A proline in a short loop, between a helix ending in histidine and a strand beginning with leucine, was the landmark of this site on an ABM domain-containing protein from Cutaneotrichosporon. The binder was a nanobody (VHH), and each mutant was compared with the parent sequence, meaning the best design up to that point. All structures and binding effects described here were computed, not measured.

Target sequence: MSFYVIASMRAVSAQAADELAVLFTACREHAEKHEPGTLQYQPVRDMQDPLKFKVFEQYAGPEAVAAHTKTDVYRALGRAGKTLFEGGSKGITIERFQAVDAKGKL

Starting nanobody: QVQLQESGGGLVQAGGSLRLSCAASGYTFGILTMGWYRQAPGKEREFVAAIAADGSTLYADSVKGRFTISRDNAKNTVYLQMNSLKPEDTAVYYCAANVGINRAIDYWGQGTQVTVSS

Backbone model:
């Protein structure tokens, strides 16, 4: 069953935000080319607070999430986030959703 | 627009094998990922297998070791070899393809029925 994730986090500084943007871009490019189960991976910045990020994600199923979290780019983002995110890894909010579709269509 | 056509479905006894094919036609430039999903009666559509343009694969746990996905990039065709079939594999199998950077456009075939009798 495919599902959606919204990850939310905030950079500690403008310099951290610039570093994170590079890492988020690397994750998106990796997902696009190499992760057949990662159907969407779109990092975004808040239009009023440039330190505030979200990542809109869609996965084909739980196996796809497991594969995504084992990638070198994901792990590099996680390591950097320990110092670049406000609150480190505990500053990240993860919300999970399924499509609103009573008939089972995507 | 991409058009997807599945073939190879049918009725098979448990323990048997089938090979599904899906050919993409029309505007096929930029297809990044092709894959298979299935939907049994009364159930939600579920992921089966996918393959990226670089050949990287992902399988649902329920089919790993029994199903093999492969891809011919020159023909924009994906294959699903299904071995050791079980009645639980009975479903309509749908081919899917993603194009573009955003992956916002999903293309689906009409589906092919696979029925596994005990």

Residues were numbered sequentially along each chain, without an antibody numbering scheme. The starting nanobody could not be placed on the target with confidence.

## Mutant 1: positions 52 and 98

With asparagine in place of Ala52 in CDR2 and leucine in place of Asn98 in CDR3, the nanobody scored below the starting design. Neither had a reliable binding geometry, so contacts could not explain the difference. Both mutations were dropped.

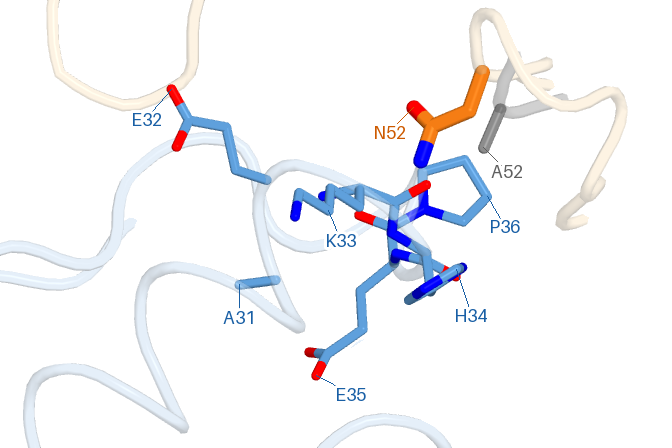
Asparagine (orange) in place of binder Ala52 (gray), with target residues Ala31 through Pro36 in blue. In every panel, a dashed line is a polar contact in that particular model; the text follows the consensus of the predictions, so the two can differ.

## Mutant 2: positions 33 and 103

Alanine in place of Thr33 in CDR1 and phenylalanine in place of Arg103 in CDR3 decreased predicted affinity. The nanobody's position was still uncertain, leaving no structural explanation, and the starting design remained the parent sequence.

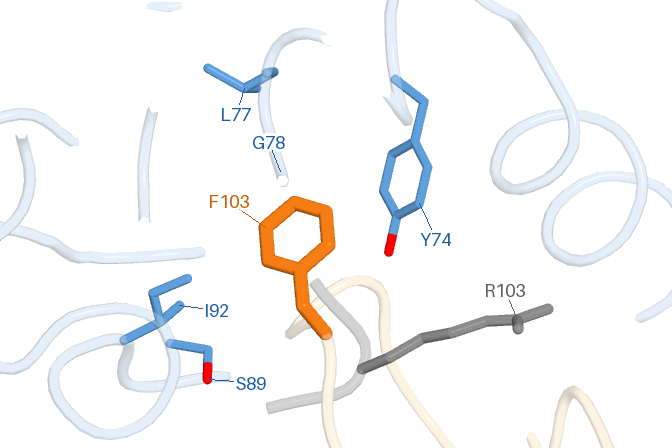
Phenylalanine in place of binder Arg103, with the old binder laid onto the new pose and target Tyr74, Leu77 and Ile92 shown.

## Mutant 3: positions 32 and 102

Arginine in place of Leu32 in CDR1 and glycine in place of Asn102 in CDR3 increased predicted affinity, and this mutant became the parent sequence. A credible complex now emerged, although Arg32 only grazed target Glu32 and Gly102 only brushed target Gln40. A positive charge near the glutamate may have helped, as may a smaller, more flexible residue in CDR3, but the two effects could not be separated.

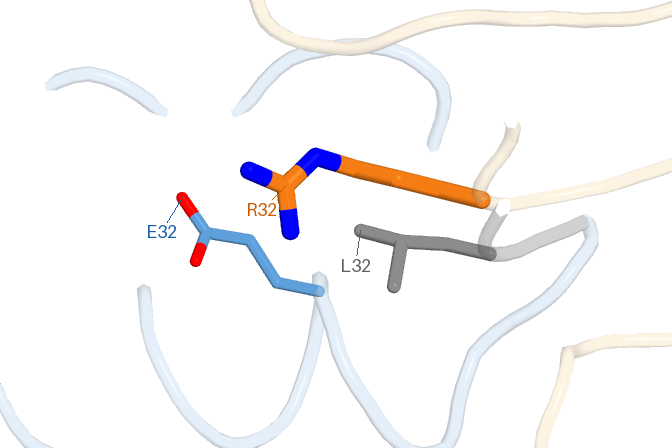
Arginine in place of binder Leu32, shown with target Glu32.

## Mutant 4: positions 54 and 58

Two CDR2 mutations, serine in place of Asp54 and alanine in place of Leu58, left the design scoring far below the parent sequence. Asp54 had rested against target His34 and hydrogen-bonded to it, while Leu58 had lain against Glu63 and Ala64 in a target helix. The mutant had no dependable placement, perhaps because the shorter side chains could not reach these partners.

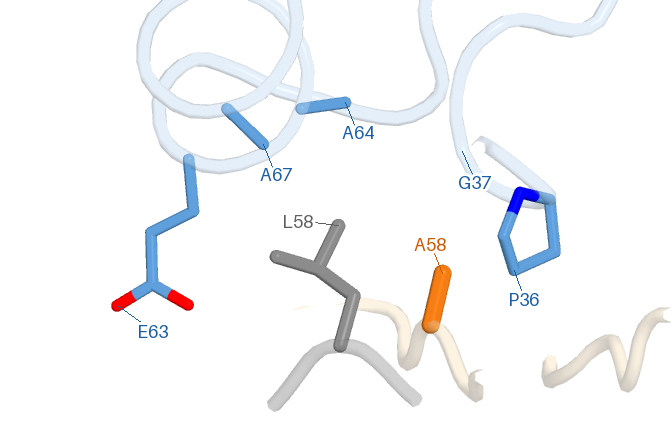
Alanine in place of binder Leu58, with target Pro36, Glu63, Ala64 and Ala67.

## Mutant 5: positions 57 and 58

With valine in place of Thr57 and arginine in place of Leu58, both in CDR2, predicted affinity decreased sharply. Thr57 had made only glancing contact with target Pro36, so the loss of leucine's packing was the likelier cause. Arginine might in principle have paired with target Glu63, but the mutant gave no trustworthy complex to support such a pairing.

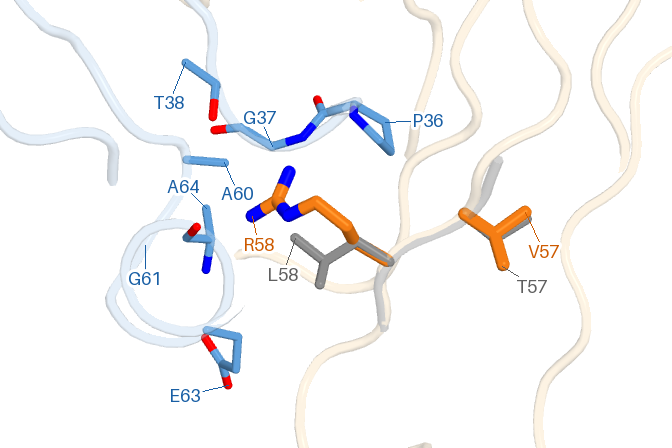
Valine in place of binder Thr57 and arginine in place of Leu58, laid onto the earlier pose, with target Pro36, Glu63 and Ala64.

## Mutant 6: positions 51 and 98

The mutant carrying tyrosine in place of Ile51 in CDR2 and serine in place of Asn98 in CDR3 scored far below the parent sequence. Ile51 had scarcely reached target Pro36, whereas Asn98 had sat against target Leu39. No clear binding mode remained. Tyrosine may have crowded the base of CDR2, or serine may have been too small to cover the leucine.

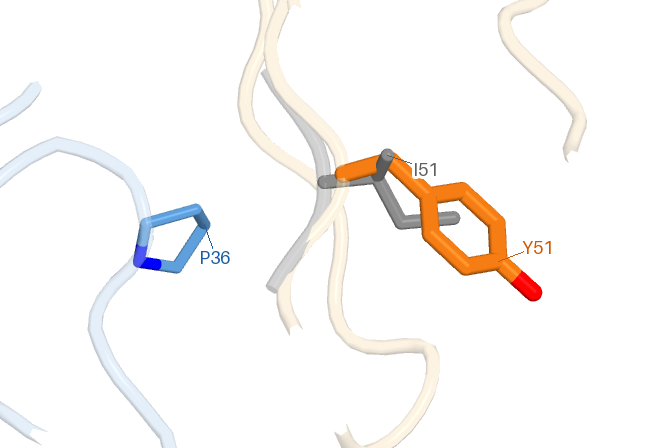
Tyrosine in place of binder Ile51, with target Pro36.

## Mutant 7: positions 32 and 59

Valine in place of Arg32 in CDR1, together with phenylalanine in place of Tyr59 in CDR2, decreased predicted affinity. The old residues had only skimmed target Glu32 and Glu63, respectively, yet the mutant could not be positioned reliably. Each mutation removed a polar group near a glutamate, and the arginine's charge may have mattered more than its light contact suggested.

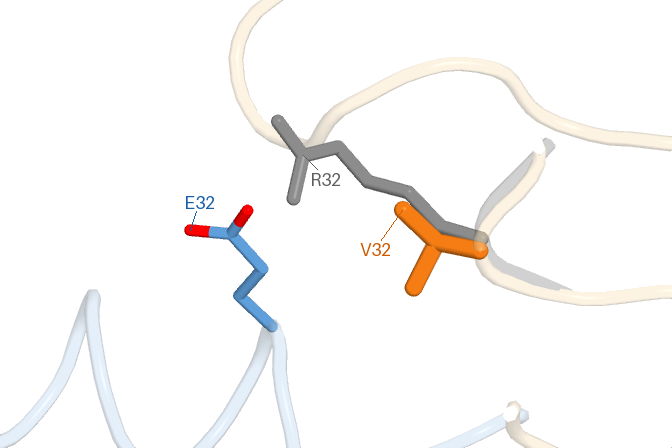
Valine in place of binder Arg32, with target Glu32.

## Mutant 8: positions 52 and 58

Tyrosine in place of Ala52 and arginine in place of Leu58 brought a large decrease in predicted affinity. Ala52 had fitted against target Pro36, where an aromatic ring may have lacked room. The mutant's geometry was uncertain, however, and the same arginine had appeared in mutant 5, so either CDR2 mutation could have been responsible.

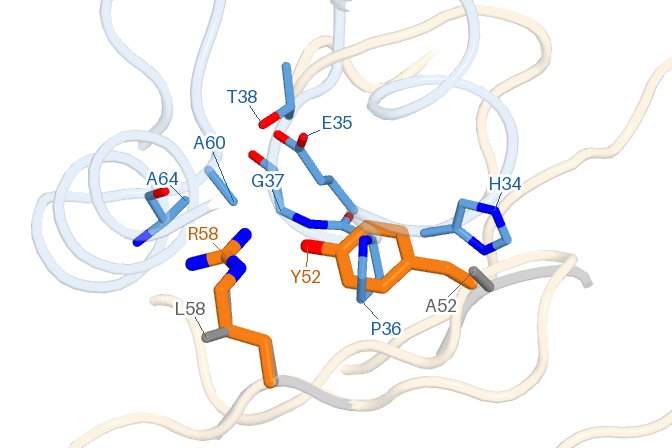
Tyrosine in place of binder Ala52 and arginine in place of Leu58, laid onto the earlier pose, with target His34, Pro36 and Ala64.

## Mutant 9: positions 32 and 54

With tyrosine in place of Arg32 and glutamine in place of Asp54, the design scored far below the parent sequence. The pair removed both the positive charge near target Glu32 and the carboxylate at target His34, and no convincing complex was found. Glutamine can form hydrogen bonds, but its extra length and lack of charge may have suited the histidine poorly.

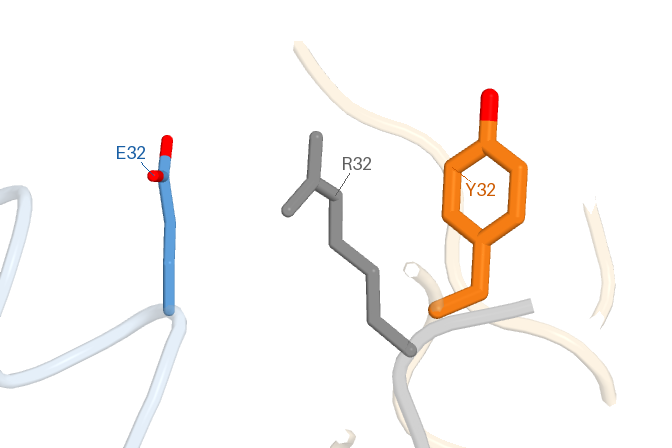
Tyrosine in place of binder Arg32, with target Glu32.

## Mutant 10: positions 33 and 101

Leucine in place of Thr33 in CDR1 and histidine in place of Ile101 in CDR3 greatly decreased predicted affinity. Thr33 had leaned on target Pro36 and Ile101 on target Gln40, while the new contacts could not be established. Extra bulk beside the proline was one possible cause, and the exchange of an aliphatic side chain for a polar ring was another.

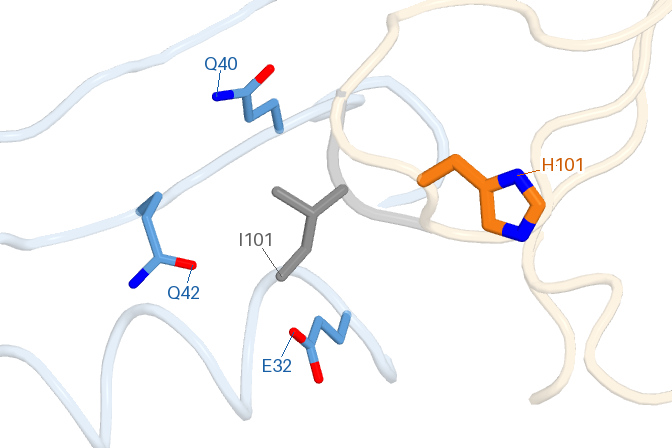
Histidine in place of binder Ile101, laid onto the earlier pose, with target Glu32, Gln40 and Gln42.

## Mutant 11: positions 54 and 102

Combining asparagine in place of Asp54 with proline in place of Gly102 gave a mutant that scored far below the parent sequence and lacked a well-defined placement. Asparagine kept the size of the residue that had met target His34 but removed its charge. Proline restricted the CDR3 backbone where glycine had approached target Gln40, which could equally have explained the loss.

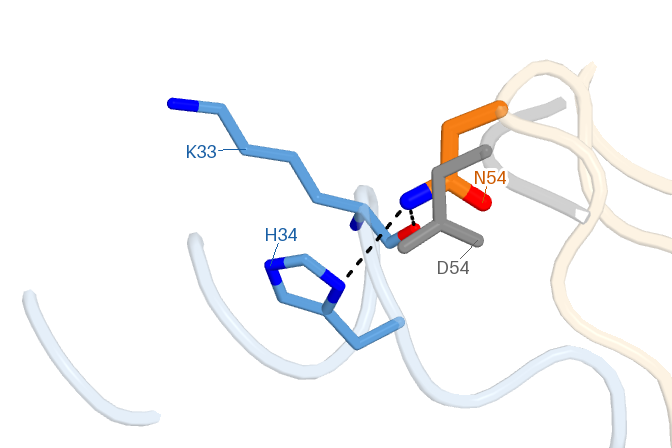
Asparagine in place of binder Asp54, with target Lys33 and His34.

## Mutant 12: positions 56 and 59

Asparagine in place of Ser56 and alanine in place of Tyr59, both in CDR2, left predicted affinity essentially unchanged. Ser56 had packed against target His34, and Asn56 hydrogen-bonded to that residue's backbone. Ala59, like the tyrosine, hardly met target Glu63. Elsewhere, a backbone hydrogen bond between binder Arg45 and target Met1 disappeared, possibly offsetting the new bond. The mutations were not kept.

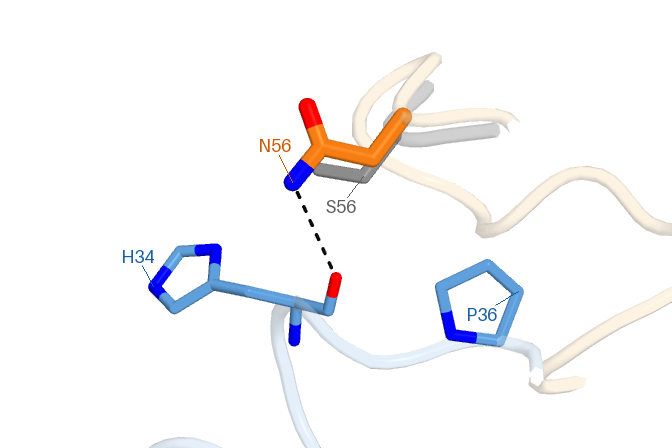
Asparagine in place of binder Ser56, with target His34 and Pro36.

## Mutant 13: positions 51 and 56

With methionine in place of Ile51 and phenylalanine in place of Ser56, predicted affinity decreased. The old CDR2 residues had lain by target Pro36 and His34, but the mutant's contacts were unresolved. Position 56 had tolerated asparagine, so a large nonpolar ring may have been less suitable there, though the methionine could not be ruled out.

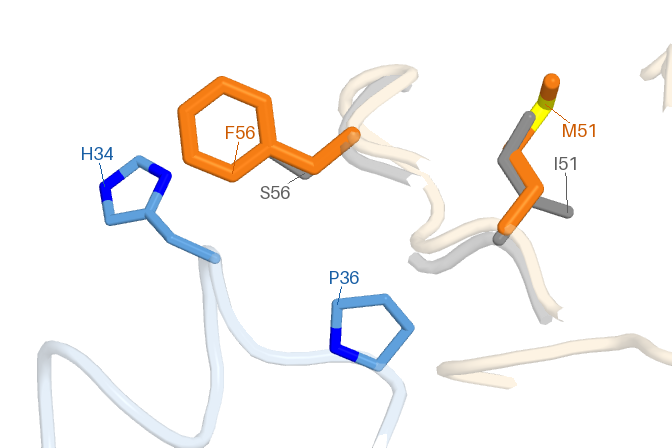
Methionine in place of binder Ile51 and phenylalanine in place of Ser56, with target His34 and Pro36.

## Mutant 14: positions 33 and 98

The design with serine in place of Thr33 and leucine in place of Asn98 scored above the parent sequence and replaced it. Ser33 kept the contact with target Pro36, and Leu98 kept the one with target Leu39, although the backbone bond from binder Arg45 to target Met1 was lost. Leucine against leucine was plausibly a better hydrophobic match, but serine may have contributed too. Leu98 had also appeared in the lower-scoring mutant 1, with a different partner mutation and background.

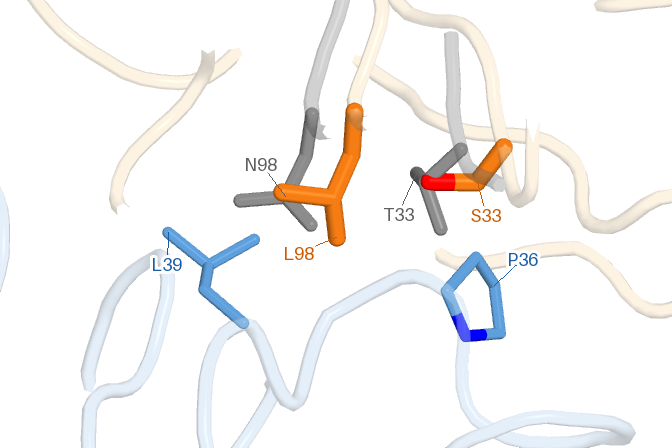
Serine in place of binder Thr33 and leucine in place of Asn98, with target Pro36 and Leu39.

## Mutant 15: positions 52 and 101

Asparagine in place of Ala52 and glycine in place of Ile101 decreased predicted affinity. Asn52 stayed against target Pro36 and added hydrogen bonds to the backbone of target Glu32 and Lys33. However, Ile101 had by now been resting on target Glu32, and glycine made no lasting contact. Binder Ser33 also lost its packing on Pro36. These losses apparently outweighed the new bonds, and the parent sequence stood.

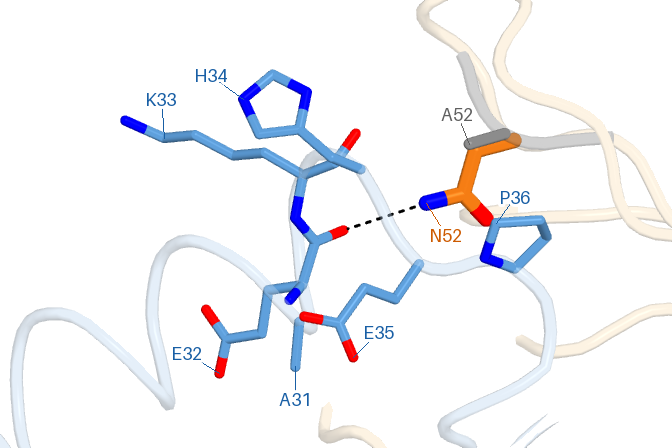
Asparagine in place of binder Ala52, with target Glu32, Lys33, His34 and Pro36.

## Mutant 16: positions 29 and 103

With serine in place of Phe29 in CDR1 and phenylalanine in place of Arg103 in CDR3, predicted affinity increased, and both were carried forward. Neither residue at position 29 engaged the target consistently. Arg103 had only brushed target Leu39 and Gln58, whereas Phe103 settled against Gln42 and Phe56 on the target's strands. Binder Arg32 also gained a hydrogen bond to the backbone of target Leu39, and the backbone of binder Ala104 gained one to target Gln40.

Aromatic packing was the likeliest explanation, though it was not isolated. The same phenylalanine had accompanied a decrease in mutant 2, so its value may have depended on the rest of the interface.

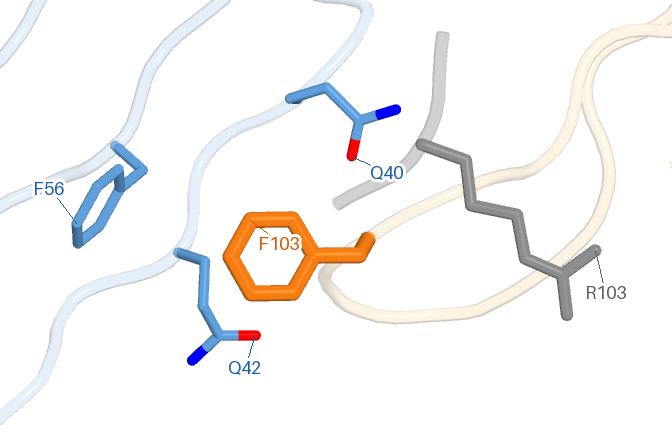
Phenylalanine in place of binder Arg103, with the old binder laid onto the new pose and target Gln40, Gln42 and Phe56 shown.

## Mutant 17: positions 98 and 101

Aspartate in place of Leu98 and leucine in place of Ile101, both in CDR3, decreased predicted affinity steeply. The old side chains had packed against target Leu39 and Glu32, respectively, and the mutant had no reliable fit. A carboxylate was probably costly to bury against leucine, although the altered branching at position 101 may have added to the loss.

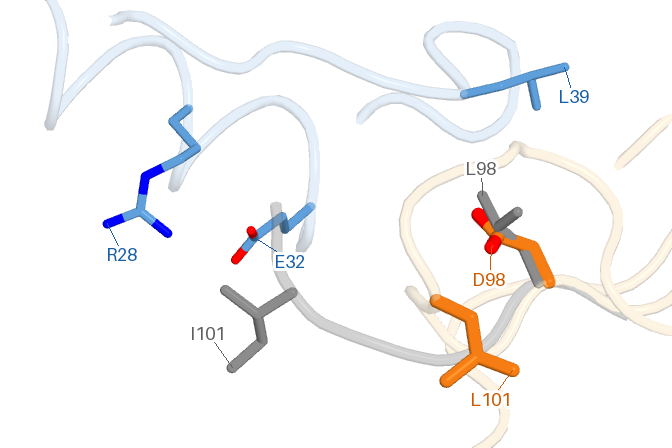
Aspartate in place of binder Leu98 and leucine in place of Ile101, with target Arg28, Glu32 and Leu39.

## Mutant 18: positions 101 and 103

Carrying valine in place of Ile101 and tryptophan in place of Phe103, this mutant scored above the parent sequence and was kept. Trp103 retained the contacts with target Gln42 and Phe56 and extended to Gln40. Val101 touched target Glu32 more lightly than isoleucine had, and binder Arg32 lost a hydrogen bond to the backbone of target Thr38. The broader ring probably more than made up for both.

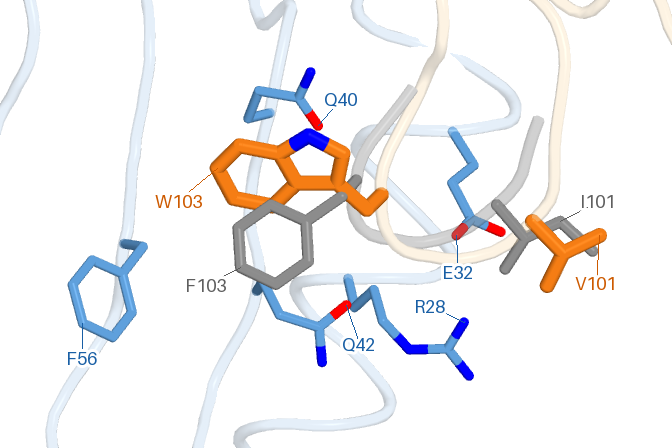
Valine in place of binder Ile101 and tryptophan in place of Phe103, with target Glu32, Gln40, Gln42 and Phe56.

## What the predictions favored

Mutant 18 was the best design overall, combining the mutations of mutants 3, 14, 16 and 18. It scored far above the starting nanobody, although its modelled interface was only moderately confident.

Final nanobody: QVQLQESGGGLVQAGGSLRLSCAASGYTSGIRSMGWYRQAPGKEREFVAAIAADGSTLYADSVKGRFTISRDNAKNTVYLQMNSLKPEDTAVYYCAALVGVGWAIDYWGQGTQVTVSS

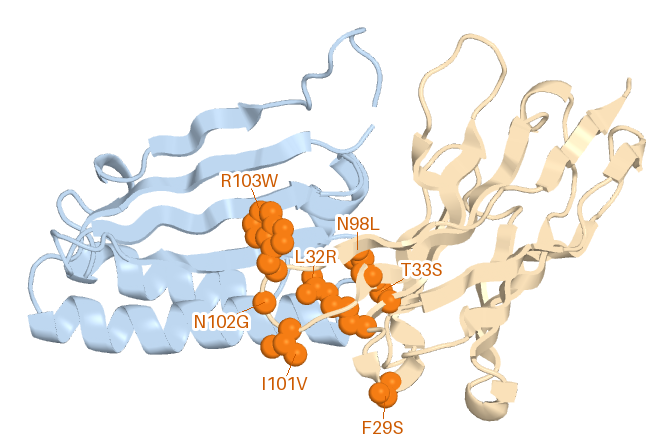
The whole final complex, with the target in pale blue, the binder in pale orange and side chains that differ from the start as orange spheres.

Along the target's strands, the predictions favored nonpolar CDR3 side chains: a large aromatic at position 103 against Gln40, Gln42 and Phe56, and leucine at 98 against Leu39. They also favored arginine at binder position 32, which ended in a salt bridge with target Glu32 and a hydrogen bond to the Leu39 backbone. The backbones of binder Gly102 and Ala104 hydrogen-bonded to target Glu32 and Gln40, respectively.

Around target Pro36, the preferred binder residues were small: Ser33, Ala50 and Ala52. Flanking them, Asp54 held target His34 and Leu58 covered target Glu63 and Ala64. The framework took part too, with Glu44 on target Met1, Phe47 on target Ala60, and Asp61 bonded through its backbone to target Glu63 despite their like charges.

Because mutations came in pairs, advice on single positions remained an inference. On that basis, the predictions favored keeping Arg32, Asp54, Leu58 and Gly102, and avoiding bulky residues around the target's proline, aspartate against its Leu39, and new hydrogen bonds gained at the expense of packing.